Editing a minibinder against Protein GrpE

The target is Protein GrpE from a Gammaproteobacteria bacterium, possibly a single domain of it: MANQETPVEDDLSPDAEALAGAEEMPDHDPDQLLLDLQDAKAKADEHWNQCLRLQAEMDNLRKRSERDLANAHKFALEKFAEGLLPVLDSLEMGLSHGKEEGAELAKLLEGTELTLKQLSQVMSKFGVQAIDPVGQPFNPEFHEAMVMQPAPEGMDSNTVMTVFQKGYTLNGRLVRPAKVIVAQ

The starting binder is a 65-residue minibinder: SDEEEEDELIEALIEIYEQIVELARKVANSKDSSGKTKEVLDFFKSAAERLRSPILEFLRERAKR

The predicted pose of the binder on its target:
């Protein structure tokens, strides 16, 4: 019976030469390669943990940046609203002076009251609220006393008698105080 | 959007500007020659400019965004 099985020289010969080649390369010490692999794994773990920390830091920066942008937009709108307060003042002054002159000019000013009301409504939607404290106790947080006068009969001291110029808040923050005359 | 809300606000303020300009015209065309009429006209002219200028500046700044 002839050996009919395929000679294994091909399989053994290439396998043996490959193994022998690896064993004969002292620059690739198996113990040093294992240490290098363990070091590489430790560095990979360190880098992974650093990536996780960097991702958290980037998320926090993104959230802060979004908040800062929203605040900058709100501040710009608030500055715009503050810049419109002189328009309210000018309309009120024009209306007040026209009414002093008498009925003829006062009729021409009927549209002024409507326009002032519409502007006040627009400003109110924007968060602007008037401070017009006639007959209220003086409050130094929101009022600026221009003059102290003797209290008229029946009025308590420290009461606002007259408002020279309305004050305003914007979203609850004081933009300018009401300028008032206070009973002493 | 923020720009759509801004556009609604700006449009309302432009309409108010036009109303103030028309009020100033009515006062200027009045036959009343008193000094009080001139003072009232000056207040409305000031109101119109103080409204127009911030609107234009806000729109210029928005165009830069």
């Amino acid at each position: 019976m002839a050996n009919q099985e395929t000679p294994v020289e091909d399989d053994l010969s290439p396998d043996a030469e490959a193994l022998a080649g690896a064993e004969e390369m002292p620059d690739h010490d198996p113990d040093q390669l294992l240490l290098d692999l363990q070091d590489a794994k430790a560095k990979a773990d360190e880098h992974w943990n650093q990536c996780l920390r960097l991702q958290a830091e980037m998320d926090n920066l993104r959230k802060r940046s979004e908040r800062d942008l929203a605040n900058a937009h709100k501040f710009a709108l608030e500055k715009f609203a503050e810049g419109l307060l002189p328009v309210l003042d000018s309309l009120e002054m024009g209306l007040s002076h026209g009414k002093e002159e008498g009925a003829e000019l006062a009729k021409l000013l009927e549209g002024t009251e409507l326009t002032l009301k519409q502007l006040s409504q627009v400003m109110s939607k924007f968060g602007v609220q008037a401070i017009d404290p006639v007959g209220q106790p003086f409050n130094p947080e929101f009022h600026e006393a221009m003059v102290m006068q003797p209290a008229p009969e029946g009025m308590d001291s420290n009461t606002v008698m007259t408002v020279f110029q309305k004050g305003y808040t914007l979203n609850g923050r004081l933009v300018r105080p009401a300028k008032v005359i206070v009973a002493q | 959007s923020d720009e759509e809300e801004e556009d609604e606000l700006i449009e309302a303020l432009i309409e108010i500007y036009e109303q103030i300009v028309e009020l100033a015209r009515k006062v200027a065309n009045s036959k009343d020659s008193s000094g009080k009429t001139k003072e009232v006209l000056d207040f409305f002219k000031s109101a119109a400019e103080r409204l127009r200028s911030p609107i234009l500046e806000f729109l210029r700044e928005r165009a830069k965004r």

The site is almost entirely helical. The target presents a hydrophobic surface that includes L77, F80, L84, V87, L91, L119, V122 and F126, along with polar residues such as H73, S90, H97, E100, T112, T115 and Q118. The binder lays two helices, joined by a loop, against it.

Nothing here is measured: all structures and outcomes are computed predictions. Each variant makes one edit to the binder and is compared with the parent sequence, the best design up to that point.

1. K36→Y changes a lysine in the binder's second helix that rests against target H97 and E101 and forms a salt bridge with E100. Binding-wise, the variant is predicted to be severely impaired. The model cannot place it on the target with confidence. Tyrosine has no positive charge to offer these glutamates, so the loss of the salt bridge is a likely cause. The parent sequence keeps K36.

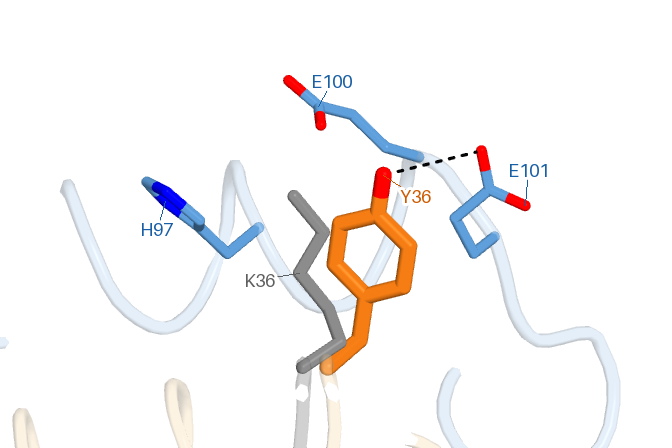
K36→Y beside target H97, E100 and E101, with the old side chain in gray, the new one in orange and the target's residues in blue. In every panel, a dashed line is a polar contact in that particular model; a bond that most other predictions lack is treated as absent in the text.

2. F58→Y adds a hydroxyl to a ring, late in the second helix, that lies against target L77 and F80. The prediction for this edit is unfavorable. Y58 keeps no consistent contact with the target, although binder F44 now reaches target G94. A polar tip may sit less comfortably on this hydrophobic patch, at least in the present sequence. The edit is dropped.

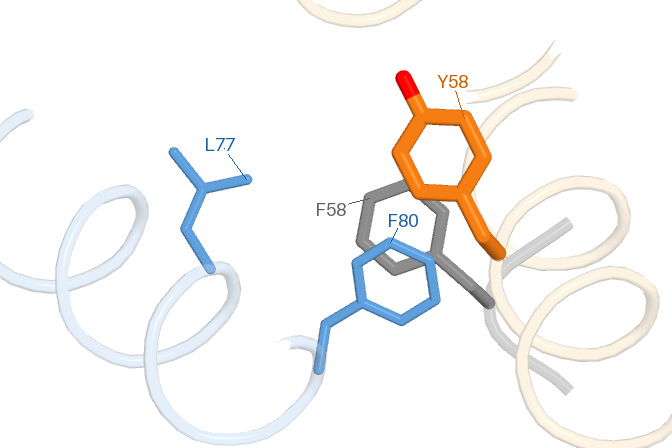
F58→Y with target L77 and F80.

3. A12→V enlarges a residue in the first helix that only grazes target V122. The edit appears to have little effect on predicted binding. Valine does settle against V122, and binder F44 picks up target G94. There seems to be room for a larger side chain here, but filling it brings no clear benefit, and A12 stays.

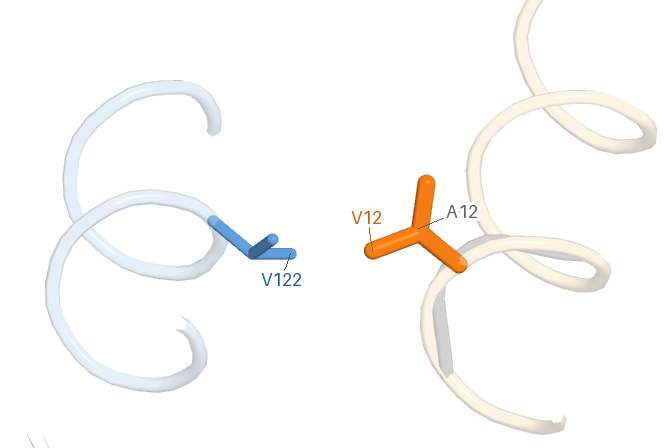
A12→V next to target V122.

4. L13→Q replaces a first-helix leucine that nestles against target F80 and L84. With Q13 in place, predicted binding falls sharply. No reliable bound arrangement emerges. Glutamine would put an amide among hydrocarbon side chains, where it probably gives up hydrogen bonds to water and finds nothing to replace them. The parent sequence is unchanged.

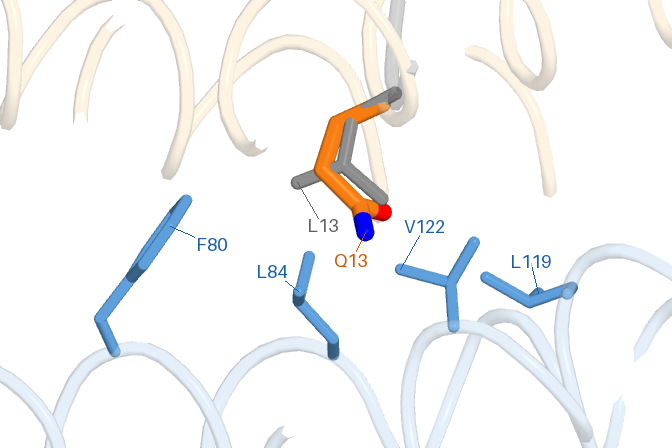
L13→Q, with the variant overlaid on the earlier design's pose, among target F80, L84, L119 and V122.

5. F43→D swaps out a ring in the middle of the second helix that covers target M93, G94 and H97. Provided D43 is present, the binder's hold on the target is expected to loosen. The variant's position on the target becomes uncertain. Glycine leaves an open stretch of helix surface that a broad ring can cover, and a short, charged aspartate is probably a poor substitute. The edit is not kept.

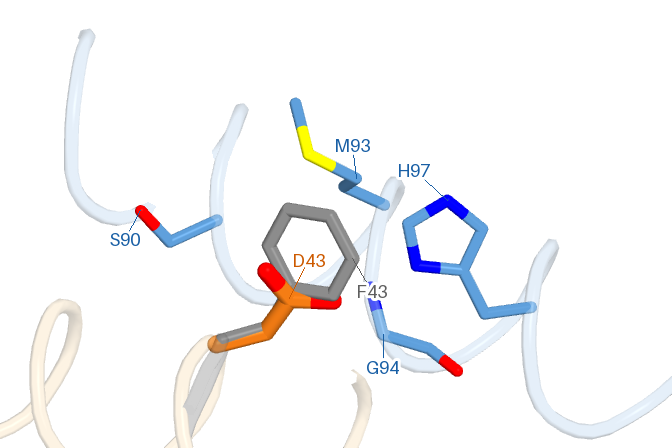
F43→D facing target S90, M93, G94 and H97.

6. E6→N shortens and neutralizes a glutamate, early in the first helix, that just brushes target H73. It seems that this edit is unfavorable to predicted binding. Again the model finds no convincing placement. So light a contact hardly explains the result, though asparagine's shorter reach and weaker preference for helices could contribute. E6 remains.

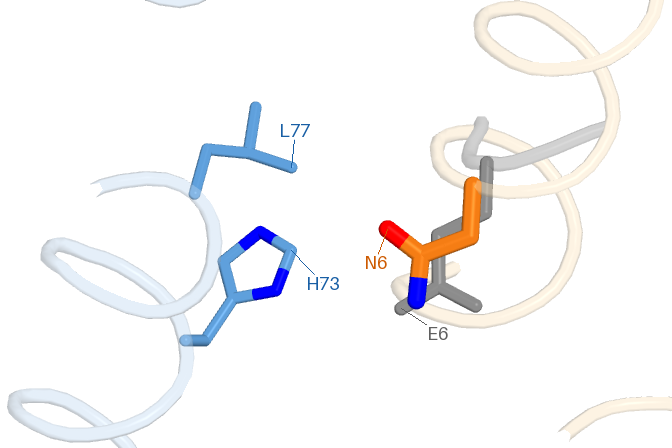
E6→N near target H73 and L77.

7. R50→Q exchanges a second-helix arginine that leans on target P86 for a shorter, neutral side chain. Binding-wise, the variant is predicted to be greatly improved. Q50 keeps the P86 contact and adds a hydrogen bond to target S90. Elsewhere, binder E6 hydrogen-bonds to target H73, while binder E39 and F44 meet target H97 and G94, respectively. Glutamine seems to have the right length to pair with the serine, and may let the whole binder seat better. This variant becomes the parent sequence.

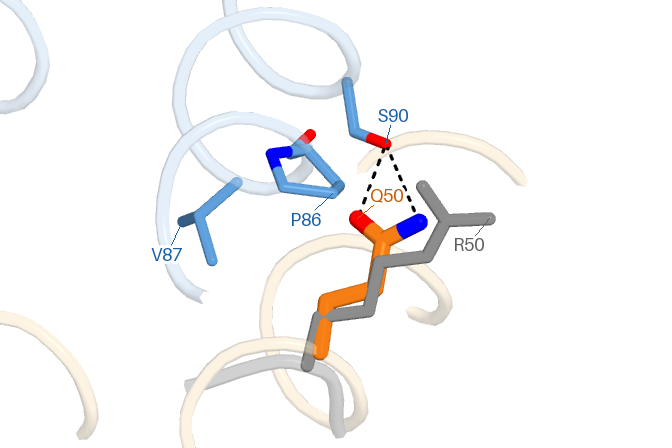
R50→Q with target P86, V87 and S90.

8. D2→I puts a branched hydrocarbon near the binder's N-terminus, where aspartate touches target H73. For this edit, the computed effect on binding is unfavorable. I2 still touches H73, but the hydrogen bond from binder E6 to that histidine disappears, as does the contact between binder F58 and target L77. Aspartate suits the start of a helix and may help hold this end of the interface in position. D2 is retained.

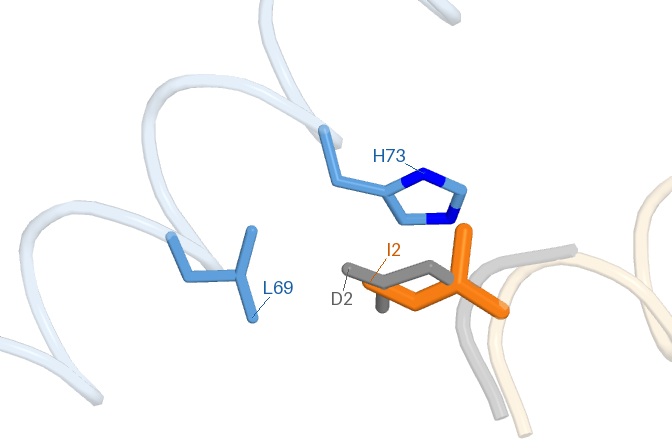
D2→I alongside target L69 and H73.

9. K31→R keeps the positive charge on a residue in the binder's loop that has no regular contact with the target. The edit appears to impair predicted binding severely. R31 only skims target E104. Binder R65 gains a hydrogen bond to target H73, while binder E39 leaves target H97. These small shifts do not account for so large a drop. The parent sequence keeps K31.

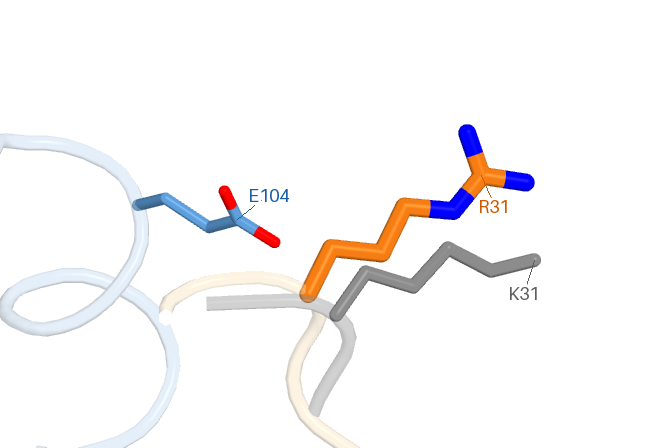
K31→R near target E104.

10. F43→H returns to the phenylalanine over target M93, G94 and H97, this time with a smaller, polar ring. With H43 in place, predicted binding falls steeply. Histidine touches all three residues and even hydrogen-bonds to H97, but binder I10 loses target F80 and binder E39 loses H97. Together with the aspartate result, this suggests that the patch needs nonpolar coverage more than a polar partner. The edit is discarded.

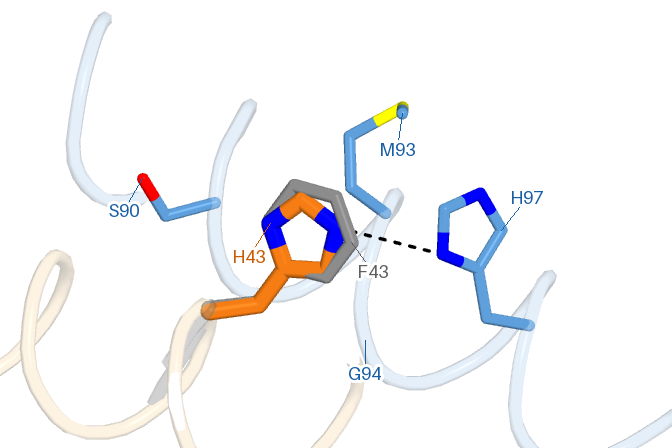
F43→H against target S90, M93, G94 and H97.

11. L9→Y enlarges a first-helix leucine that sits against target F126. Provided Y9 is present, the binder's hold is expected to loosen greatly. Tyrosine keeps the F126 contact, lies along target K125 and hydrogen-bonds to that residue's backbone. The added contacts do not explain the decline; possibly the long, rigid ring fits less easily than leucine. L9 stays.

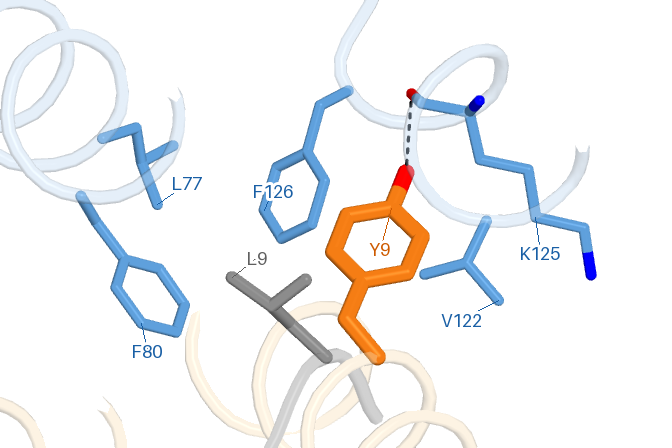
L9→Y among target L77, F80, V122, K125 and F126.

12. Q19→N removes one methylene from a first-helix glutamine that hydrogen-bonds to target T115 and Q118. It seems that this edit, placed in the parent sequence, is strongly unfavorable to predicted binding. N19 holds on to Q118 but loses the bond to T115. Since the amide group is the same, the likely problem is that the shorter side chain cannot reach both partners. Q19 is kept.

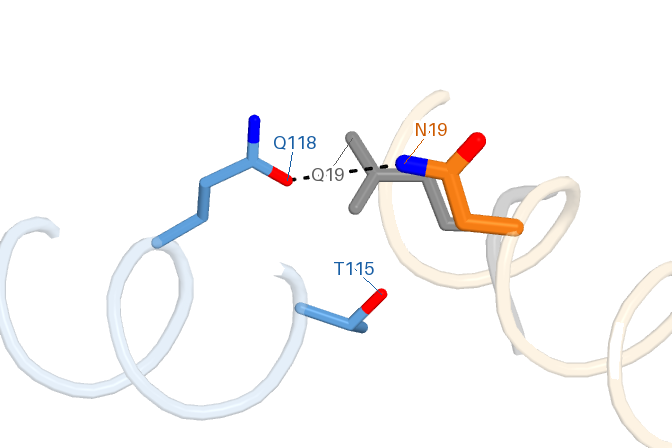
Q19→N opposite target T115 and Q118.

13. F43→L puts a nonpolar side chain with no ring over target M93, G94 and H97. Binding-wise, the variant is predicted to be heavily impaired. Leucine covers M93 and G94 but misses H97, and binder I10 and F44 lose target F80 and G94, respectively. Taken together, aspartate, histidine and leucine suggest that this position needs a side chain that is both broad and nonpolar. F43 remains in the parent sequence.

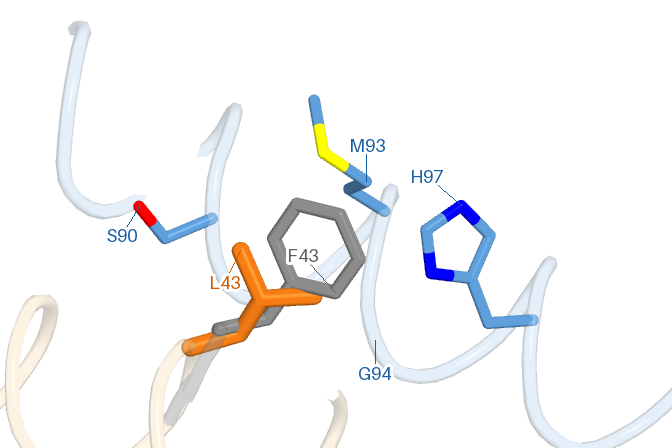
F43→L over target S90, M93, G94 and H97.

14. L23→S trades a first-helix leucine lying on target G111 and T112 for a small polar residue. The prediction for this edit is favorable. Serine gives up G111 but stays against T112 and hydrogen-bonds to it. Binder Q19 now also rests on target T115, and binder V40 reaches target G94. The hydroxyl suits the threonine, and the reduced bulk may let the helices draw closer. This variant becomes the parent sequence.

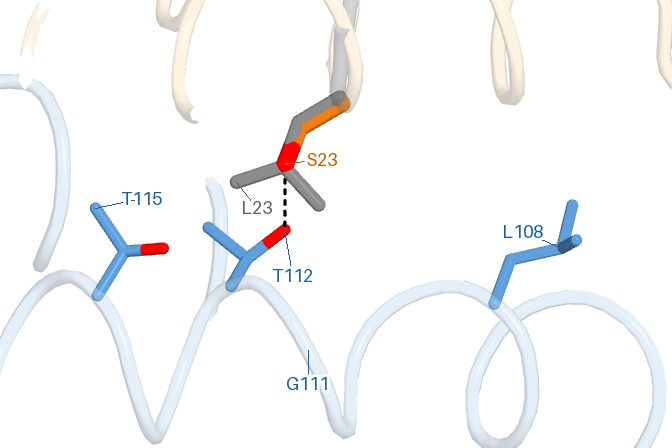
L23→S with target L108, G111, T112 and T115.

15. F58→Y is tried again on the ring that contacts target L77 and F80, now with Q50 and S23 in the binder. The edit appears to leave predicted binding about the same. Y58 only brushes F80, and the first helix rearranges its contacts: binder E6, L9 and L13 gain target L77, K125 and F126, respectively, while D2 loses H73 and L9 loses F80. Tyrosine contacts the target poorly in both attempts, but here the gains elsewhere may compensate. The edit is not carried forward.

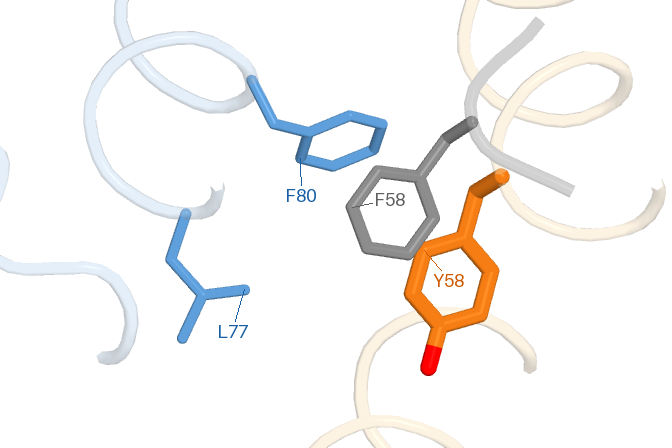
F58→Y beside target L77 and F80.

16. L13→M gives the position facing target F80 and L84 a longer, more flexible nonpolar side chain. With M13 in place, predicted binding stays roughly level. Methionine keeps both contacts and extends to target L119 and V122. Binder E5 gains a hydrogen bond to target H73, and binder P54 and I55 meet target G83 and F80, respectively, while I10 loses F80. Set beside the glutamine result, this suggests that hydrophobic character matters more here than exact shape. L13 is retained.

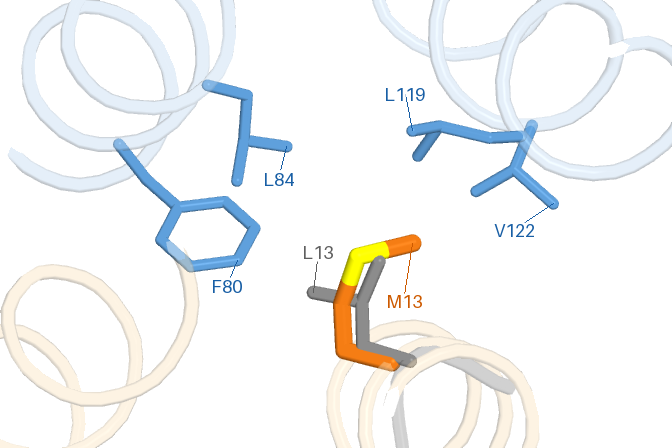
L13→M among target F80, L84, L119 and V122.

The best design overall is variant 14, which carries R50→Q and L23→S. It is predicted to bind far better than the starting design, and its interface is modelled with confidence.

Its sequence is: SDEEEEDELIEALIEIYEQIVESARKVANSKDSSGKTKEVLDFFKSAAEQLRSPILEFLRERAKR

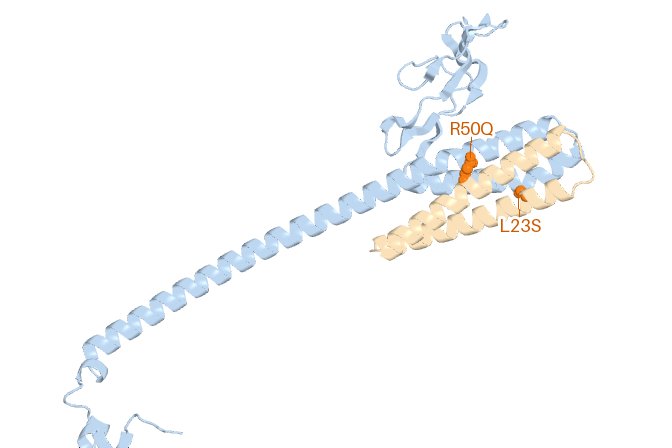
The whole final complex, with the target in pale blue, the binder in pale orange and the side chains that differ from the start as orange spheres.

For this target, the predictions favor nonpolar side chains across the hydrophobic surface. Binder position 13 takes leucine or methionine against target F80 and L84, position 9 prefers leucine to tyrosine beside target F126, and position 43 needs phenylalanine's broad ring over target M93, G94 and H97. Phenylalanine is also the safer choice at position 58. Binder I10, I16, I20, F44, A47, L51 and P54 add to this packing in the model, although none is tested by an edit.

Around that surface, the predictions favor polar side chains sized to their partners: binder Q50 for target S90, S23 for T112, Q19 for T115 and Q118, and K36 for E100. They also favor keeping binder D2 and E6 near target H73 and, for less clear reasons, K31 in the loop. They argue against a polar residue at position 13 or 43, a shorter amide at 19 and removing the charge at 36. Extra contacts alone are a poor guide, since several variants gain them with no predicted benefit.